Editing an antibody against a HEPN domain-containing protein

The target is a HEPN domain-containing protein from Cyclobacteriaceae: MRALLDTFNPRIETVNPIKKLTYTAMNTTKYETAFSEADEMLDQAKEELCRPQEDVVHYNVCKHAYKAIEKYMAGYLMHRGVEIHHNSHIKELLSQCRKIDNKFNDLNYDPVISAEDPEKLMMNLHTAQTFLRLAEKTRDYVRN

The starting antibody Fv, numbered sequentially along each chain: VH: QITLKESGPTLVKPTQTLTLTCTFSGFSLSTSFVEHSWIRQPPGKALEWLASIFHRKGKVYNPSLKSRLTVTKDTSKNQVVLTMTNMDPVDTATYYCARTRHMGTDYWGQGTLVTVSS VL: DIQMTQSPSSLSTSVGDRVTITCRASQDFSDWFAWYQQKPGKAPKLLIYDATSLQSGVASRFSGSGSGTDFTFTISSLQPEDVATYFCQQTLLYPYTFGQGTKLEIK

Structure prediction before any mutation:
Amino acid sequence: MRALLDTFNPRIETVNPIKKLTYTAMNTTKYETAFSEADEMLDQAKEELCRPQEDVVHYNVCKHAYKAIEKYMAGYLMHRGVEIHHNSHIKELLSQCRKIDNKFNDLNYDPVISAEDPEKLMMNLHTAQTFLRLAEKTRDYVRN
Amino acid sequence: QITLKESGPTLVKPTQTLTLTCTFSGFSLSTSFVEHSWIRQPPGKALEWLASIFHRKGKVYNPSLKSRLTVTKDTSKNQVVLTMTNMDPVDTATYYCARTRHMGTDYWGQGTLVTVSS
Amino acid sequence: DIQMTQSPSSLSTSVGDRVTITCRASQDFSDWFAWYQQKPGKAPKLLIYDATSLQSGVASRFSGSGSGTDFTFTISSLQPEDVATYFCQQTLLYPYTFGQGTKLEIK
């Protein structure tokens, strides 16, 4: 398994008292940094779609949208003090998000979860835009 | 309160270039992560999406009109601008600027009727 | 090319009646679908998003159903203020595509 799987591994660190004070002052933005990185991934997916149609690489749209979803969910969990396991992926992150807020059951993430198996991923514009829309909706869920 | 307002000429002659400006109030283009669209409606006809501009960089255009359209964003003026070249009487329509989201278009300007005639 | 076939093109019915408007899409849009109301001289107003979800501030007599290629918009009990043109839209792919509209009138 590879293609759309990437090592996204935001973690919540326990720090010593001095580092904690500095980290807390700088790190009240740690979940905001995750959201900012997710926004950048979402922008990169959109930029790929804006290329001439024959130049669009649908895999890159899917990859960036997938990473955006992971970063949004991780940021959401960080903001709420939930520890994130090393190498957590959307399936695990989503399970944790659903424990906090039932609204995460309202959106069908099956297309994105299924894409972790490359034999199930169909690389076309419809799939790429589906991933993009799911990433956009995830952004709205976590930033509210 | 979020508002969108279109401004520009209401009458253009065939072959001229149309420039429409959308001015946003109640939020900042520099800090909002939203898609802004231009949509037109010929009298008595269906809505036609023209173009969108994304938060930071990307633009997408209706392929049937792409060679004639340019959309830009000026965050310092809180404005999005549409330029459409080589206007023709069939381009007579009400032009809307709008905020578009994955769920649809939830904020619309009042619209401006642009008439293209000699 | 994406085709959105909306029917009927016009409908005349009575206050209190149930109104049904349909859209058929030329390809699968799952639930990425919206419905709008437009009164003369006004911008469209979003009523239904994600095929079935009611937009905030919209009356509960409006509803949407369907997924994939076949979508239905319903007014459970027509009110005088519901005289308008109604449009569907797929919200997934560029170019965004709208139905031709259904003009609803009261007899």

Every structure and outcome here reflects a computed view of the interface, and none is a laboratory measurement.

Do heavy-chain R56K and V60L, with light-chain W32F, leave predicted affinity intact?

Result: Predicted affinity actually increases, and this variant becomes the running best. Heavy-chain Lys56 in CDR-H2 keeps arginine's salt bridge to target Asp43 but gives up the one to Glu40, while heavy-chain Leu60 rests against target Cys50 as valine did. In CDR-L1, light-chain Trp32 lay against target Arg133 and Leu134; the phenylalanine meets Thr130, Arg133 and Lys137. Light-chain Asp31 also gains a salt bridge to target Lys137. The smaller ring may fit this helical surface better, but no edit can be credited alone.

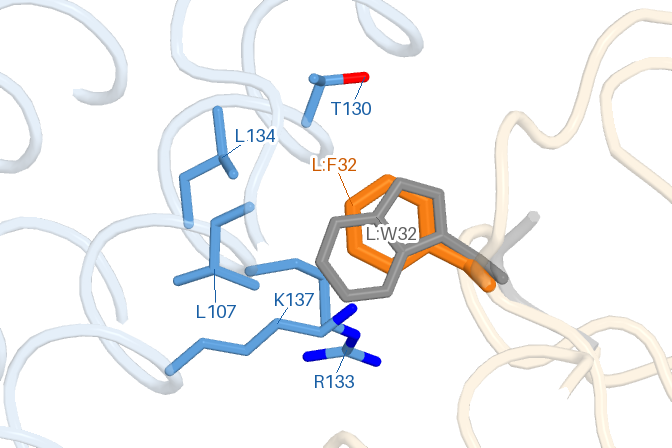
Light-chain W32F near target Thr130, Arg133 and Lys137, with the old side chain gray, the new one orange and target residues blue. Throughout, dashed lines are the polar contacts of just the one model drawn; the text goes by what most predictions agree on, which may be fewer bonds.

Are heavy-chain S32E and F33W, with light-chain Y96I, predicted to improve on the running best?

Result: No, they are a large step backward. Heavy-chain Phe33 in CDR-H1 nestled against target Asp39, Leu42, Asp43 and Arg139. The antibody now shifts, putting the tryptophan against target Val57, with heavy-chain Glu32 making no lasting contact. Light-chain Ile96 cannot supply tyrosine's hydrogen bond to target Arg133. Added bulk and the missing hydroxyl may both contribute.

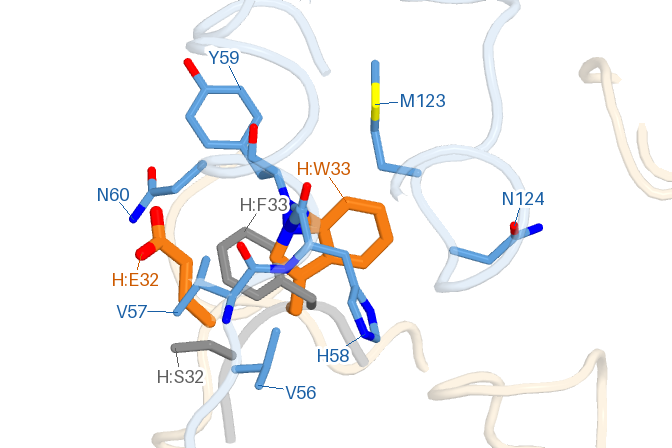
Heavy-chain F33W and S32E, with target Val57, His58 and Tyr59.

How do heavy-chain S32M and H55D, with light-chain Y94F, change affinity?

Result: They are predicted to lower it sharply. The original residues made only glancing contacts: heavy-chain Ser32 with target Arg139, heavy-chain His55 with target Asp43, and light-chain Tyr94 with target Gln129 and Arg133. The variant cannot be placed reliably. Repulsion between the new aspartate and target Asp43 is one possible cause.

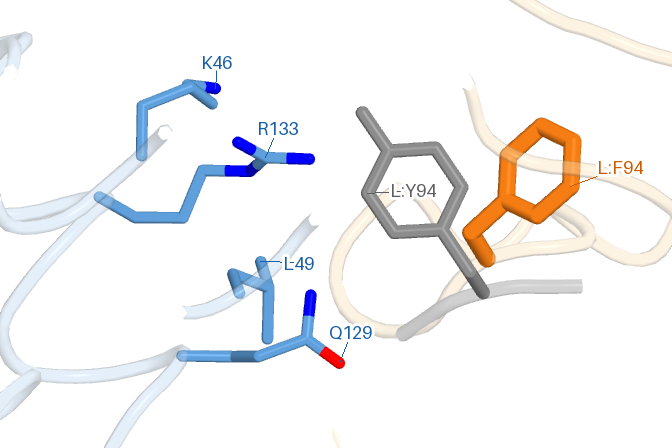
Light-chain Y94F, with target Gln129 and Arg133.

Does light-chain F29I preserve predicted affinity?

Result: No, predicted affinity drops steeply. Light-chain Phe29 in CDR-L1 has no lasting contact with the target, yet isoleucine leaves the binding arrangement uncertain. Contacts do not explain this; the ring may support its loop from within.

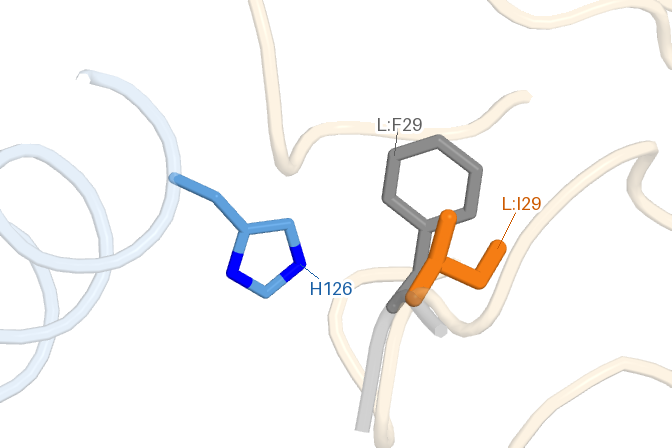
Light-chain F29I, with target His126.

Is light-chain Y94E expected to be an improvement on the running best?

Result: No, it fares far worse. This CDR-L3 tyrosine only brushes target Gln129 and Arg133. Glutamate might seem a natural partner for the arginine, but no dependable complex emerges. The tyrosine may matter for shape in ways its contacts do not show.

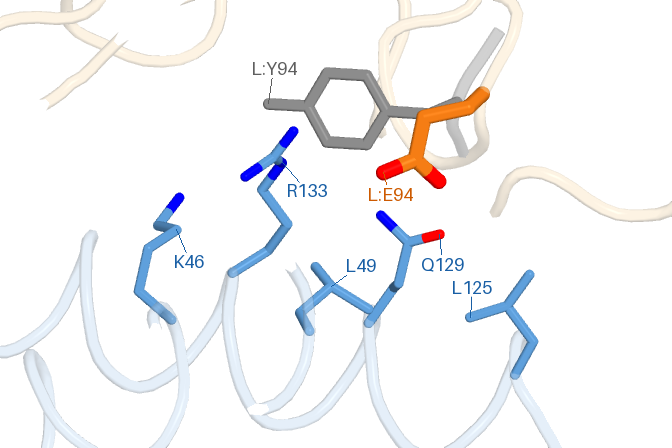
Light-chain Y94E, with target Lys46, Gln129 and Arg133.

What do heavy-chain F33G, H55S and L60V do to affinity?

Result: Modelled affinity falls greatly. Glycine removes the ring that lay against target Leu42 and its neighbors, serine shortens a side chain near target Asp43, and valine restores the starting residue beside target Cys50. The antibody finds no convincing placement. Losing the ring is a plausible cause, though this round does not isolate it.

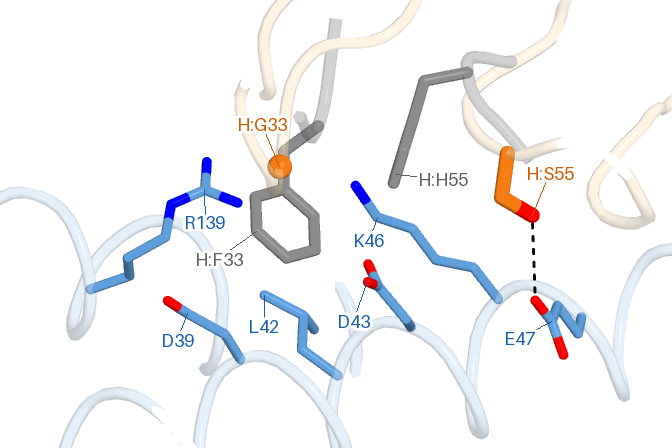
Heavy-chain F33G and H55S, with target Asp39, Leu42, Asp43 and Arg139.

Does predicted affinity hold up under heavy-chain F33N and H102D, with light-chain D28H?

Result: No, it is predicted to drop sharply. Heavy-chain His102 in CDR-H3 lay along target Arg133, Glu136 and Lys137 and hydrogen-bonded to Asp140, so aspartate may be repelled by the acids there. In the shifted complex it only grazes target Leu125, while heavy-chain Asn33 meets target His58. Light-chain residue 28 leaves target His126 for Asp110 and Ser114, and heavy-chain Arg101 loses its salt bridge to target Asp140.

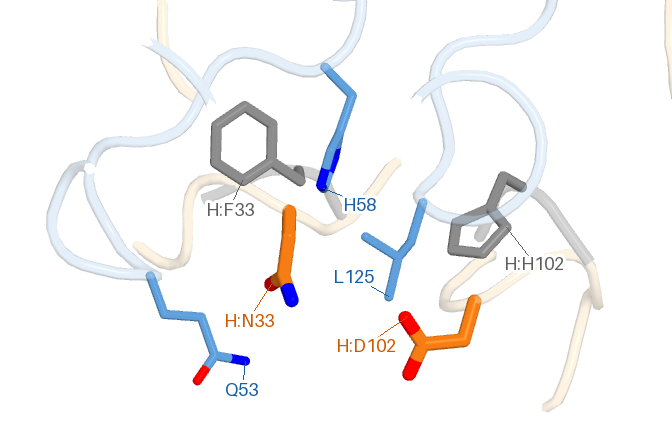
Heavy-chain F33N and H102D, with target His58 and Leu125.

Is heavy-chain R101Y predicted to beat the running best?

Result: No, it is a step backward. Heavy-chain Arg101 in CDR-H3 formed a salt bridge with target Asp140, whereas tyrosine merely skims Arg139 and Asp140. The neutral ring probably cannot make up for the lost charge pair.

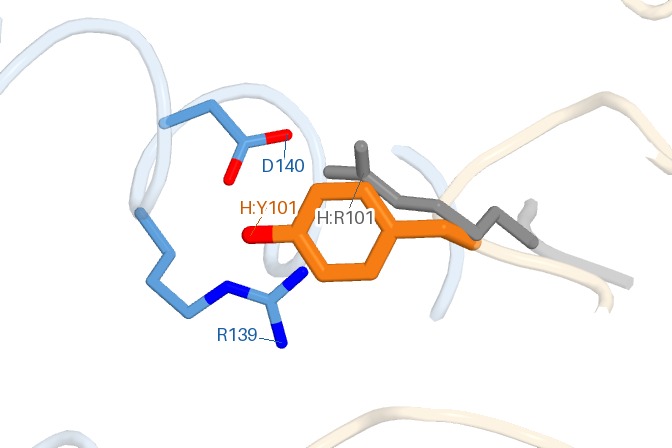
Heavy-chain R101Y, with target Arg139 and Asp140.

How does light-chain Y94H change affinity for the target?

Result: It is expected to lower it greatly. Histidine brushes target Gln129 and Arg133 as tyrosine did, but the antibody moves. Heavy-chain Phe33 loses target Leu42, and light-chain Asp50 loses its salt bridge to target Lys137. This suggests that the tyrosine helps orient both chains in a way the smaller, more polar ring cannot.

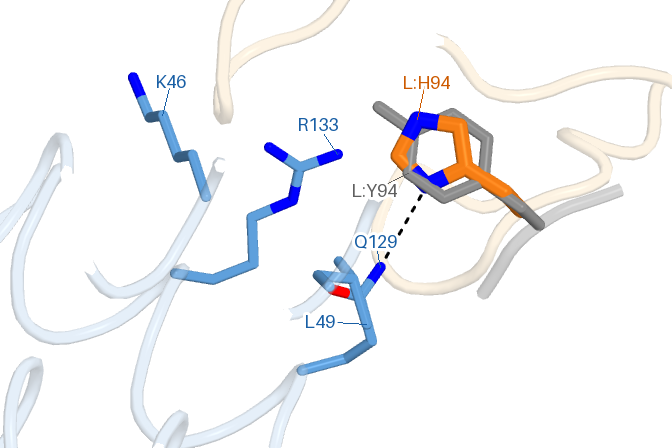
Light-chain Y94H, with target Leu49, Gln129 and Arg133.

Does heavy-chain M103Y leave predicted affinity intact?

Result: Predicted affinity actually rises, and the edit joins the running best. The CDR-H3 methionine had no lasting target contact, while tyrosine lightly touches target Lys137 and Asp140. Neighboring heavy-chain His102 gains a backbone hydrogen bond to target Arg133, although light-chain Asp31 loses its bridge to target Lys137. The benefit may come from settling the loop more than from direct contact.

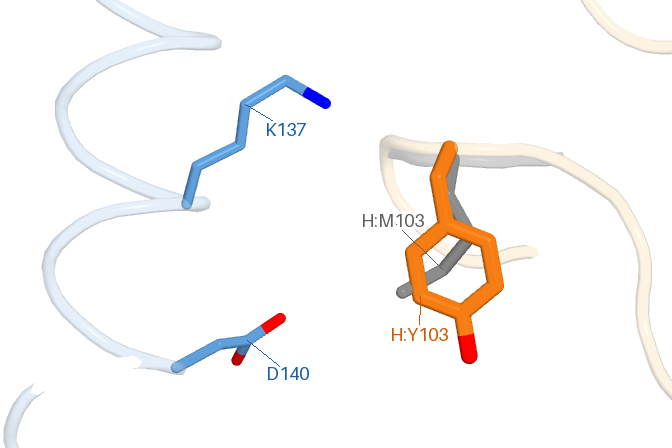
Heavy-chain M103Y, with target Lys137 and Asp140.

Are heavy-chain F33Q and light-chain Q27S and Y94H together a predicted improvement?

Result: No, they are a major setback. Glutamine replaces the ring beside target Leu42, light-chain Gln27 had only grazed target His126, and no reliable arrangement emerges. Light-chain Y94H was already damaging alone, so the share of the other edits is unclear.

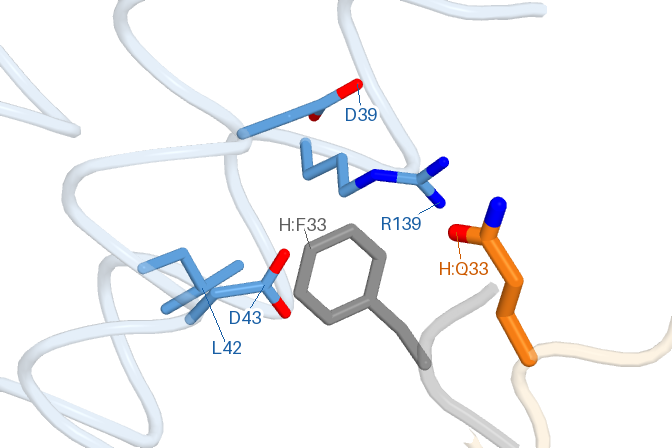
Heavy-chain F33Q, with target Asp39, Leu42, Asp43 and Arg139.

How do heavy-chain L29F, R101Y and G104L affect affinity?

Result: Computed affinity is much lower. Heavy-chain positions 29 and 104 make no stable target contact before or after. The salt bridge to target Asp140 disappears, the antibody shifts, and heavy-chain His102 loses its hold on target Arg133 and Lys137. R101Y alone cost less on the previous running best, so the added bulk elsewhere may also distort the loops.

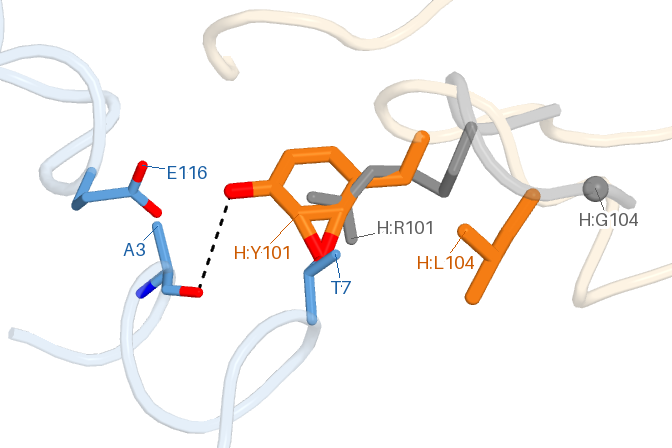
Heavy-chain R101Y and G104L, with target Ala3, Thr7 and Glu116.

Does heavy-chain F54L maintain predicted affinity?

Result: No, predicted affinity falls a long way. Heavy-chain Phe54 in CDR-H2 lay against target Lys46 and Cys50; leucine meets Asp43 and Lys46 in a shifted complex. Heavy-chain Phe33 slips off target Leu42 and Asp43, and heavy-chain His55 loses its hydrogen bond to that aspartate. New contacts, including a salt bridge from heavy-chain Glu35 to target Lys46, do not compensate. The flat ring probably matters beyond its hydrophobicity.

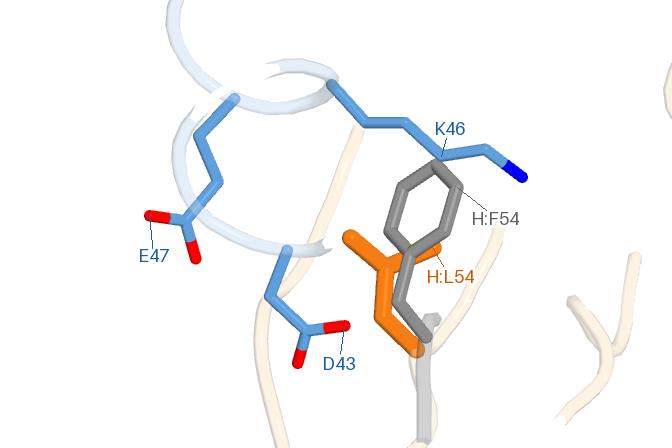
Heavy-chain F54L, with target Asp43, Lys46 and Glu47.

Are heavy-chain K57G and H102G, with light-chain F29I, predicted to improve on the running best?

Result: No, they fare far worse. Glycine strips away the histidine ring that reached target Arg133, Glu136, Lys137 and Asp140, while heavy-chain Lys57 had no lasting contact to lose. The complex cannot be modelled with confidence. Because light-chain F29I did the same alone, the glycines cannot be singled out.

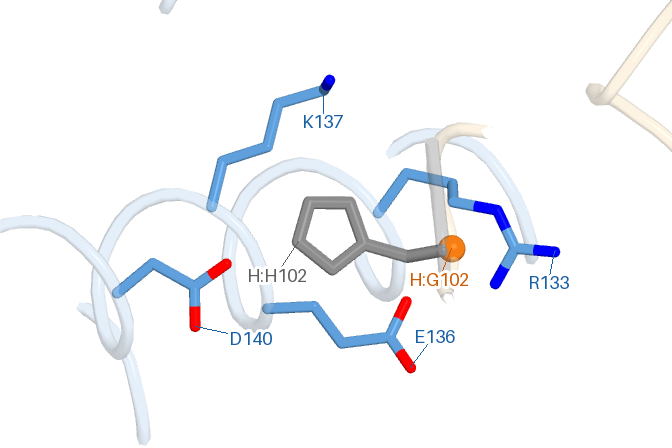
Heavy-chain H102G, with target Arg133, Glu136, Lys137 and Asp140.

The overall best carries heavy-chain R56K, V60L and M103Y with light-chain W32F, and is predicted to be far better than the start, with a confidently modelled interface: VH: QITLKESGPTLVKPTQTLTLTCTFSGFSLSTSFVEHSWIRQPPGKALEWLASIFHKKGKLYNPSLKSRLTVTKDTSKNQVVLTMTNMDPVDTATYYCARTRHYGTDYWGQGTLVTVSS VL: DIQMTQSPSSLSTSVGDRVTITCRASQDFSDFFAWYQQKPGKAPKLLIYDATSLQSGVASRFSGSGSGTDFTFTISSLQPEDVATYFCQQTLLYPYTFGQGTKLEIK

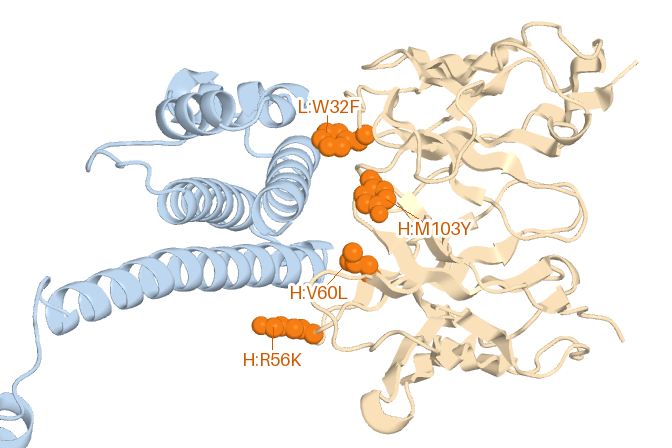
The final complex, with the target pale blue, the binder pale orange and side chains that differ from the start as orange spheres.

Along target Asp39 to Cys50, the predictions favor phenylalanines at heavy-chain 33 and 54, heavy-chain His55 and Lys56 as partners for target Asp43, and hydrophobic heavy-chain Leu60 against target Leu49 and Cys50. Along target Leu125 to Asp140, they favor complementary charges: heavy-chain Arg101 for target Asp140 and light-chain Asp50 for target Lys137. Target Arg133 is met by the rings of heavy-chain His102 and light-chain Phe32 and Tyr96, with heavy-chain Tyr103 nearby. Light-chain Leu92 and Leu93 cover target His126 and Gln129.

The predictions argue against giving up the charge at heavy-chain 101 or the ring at heavy-chain 54. Every replacement of heavy-chain Phe33 also fares badly, though always alongside other edits. Light-chain Phe29 and Tyr94 appear best left alone, however little they touch the target.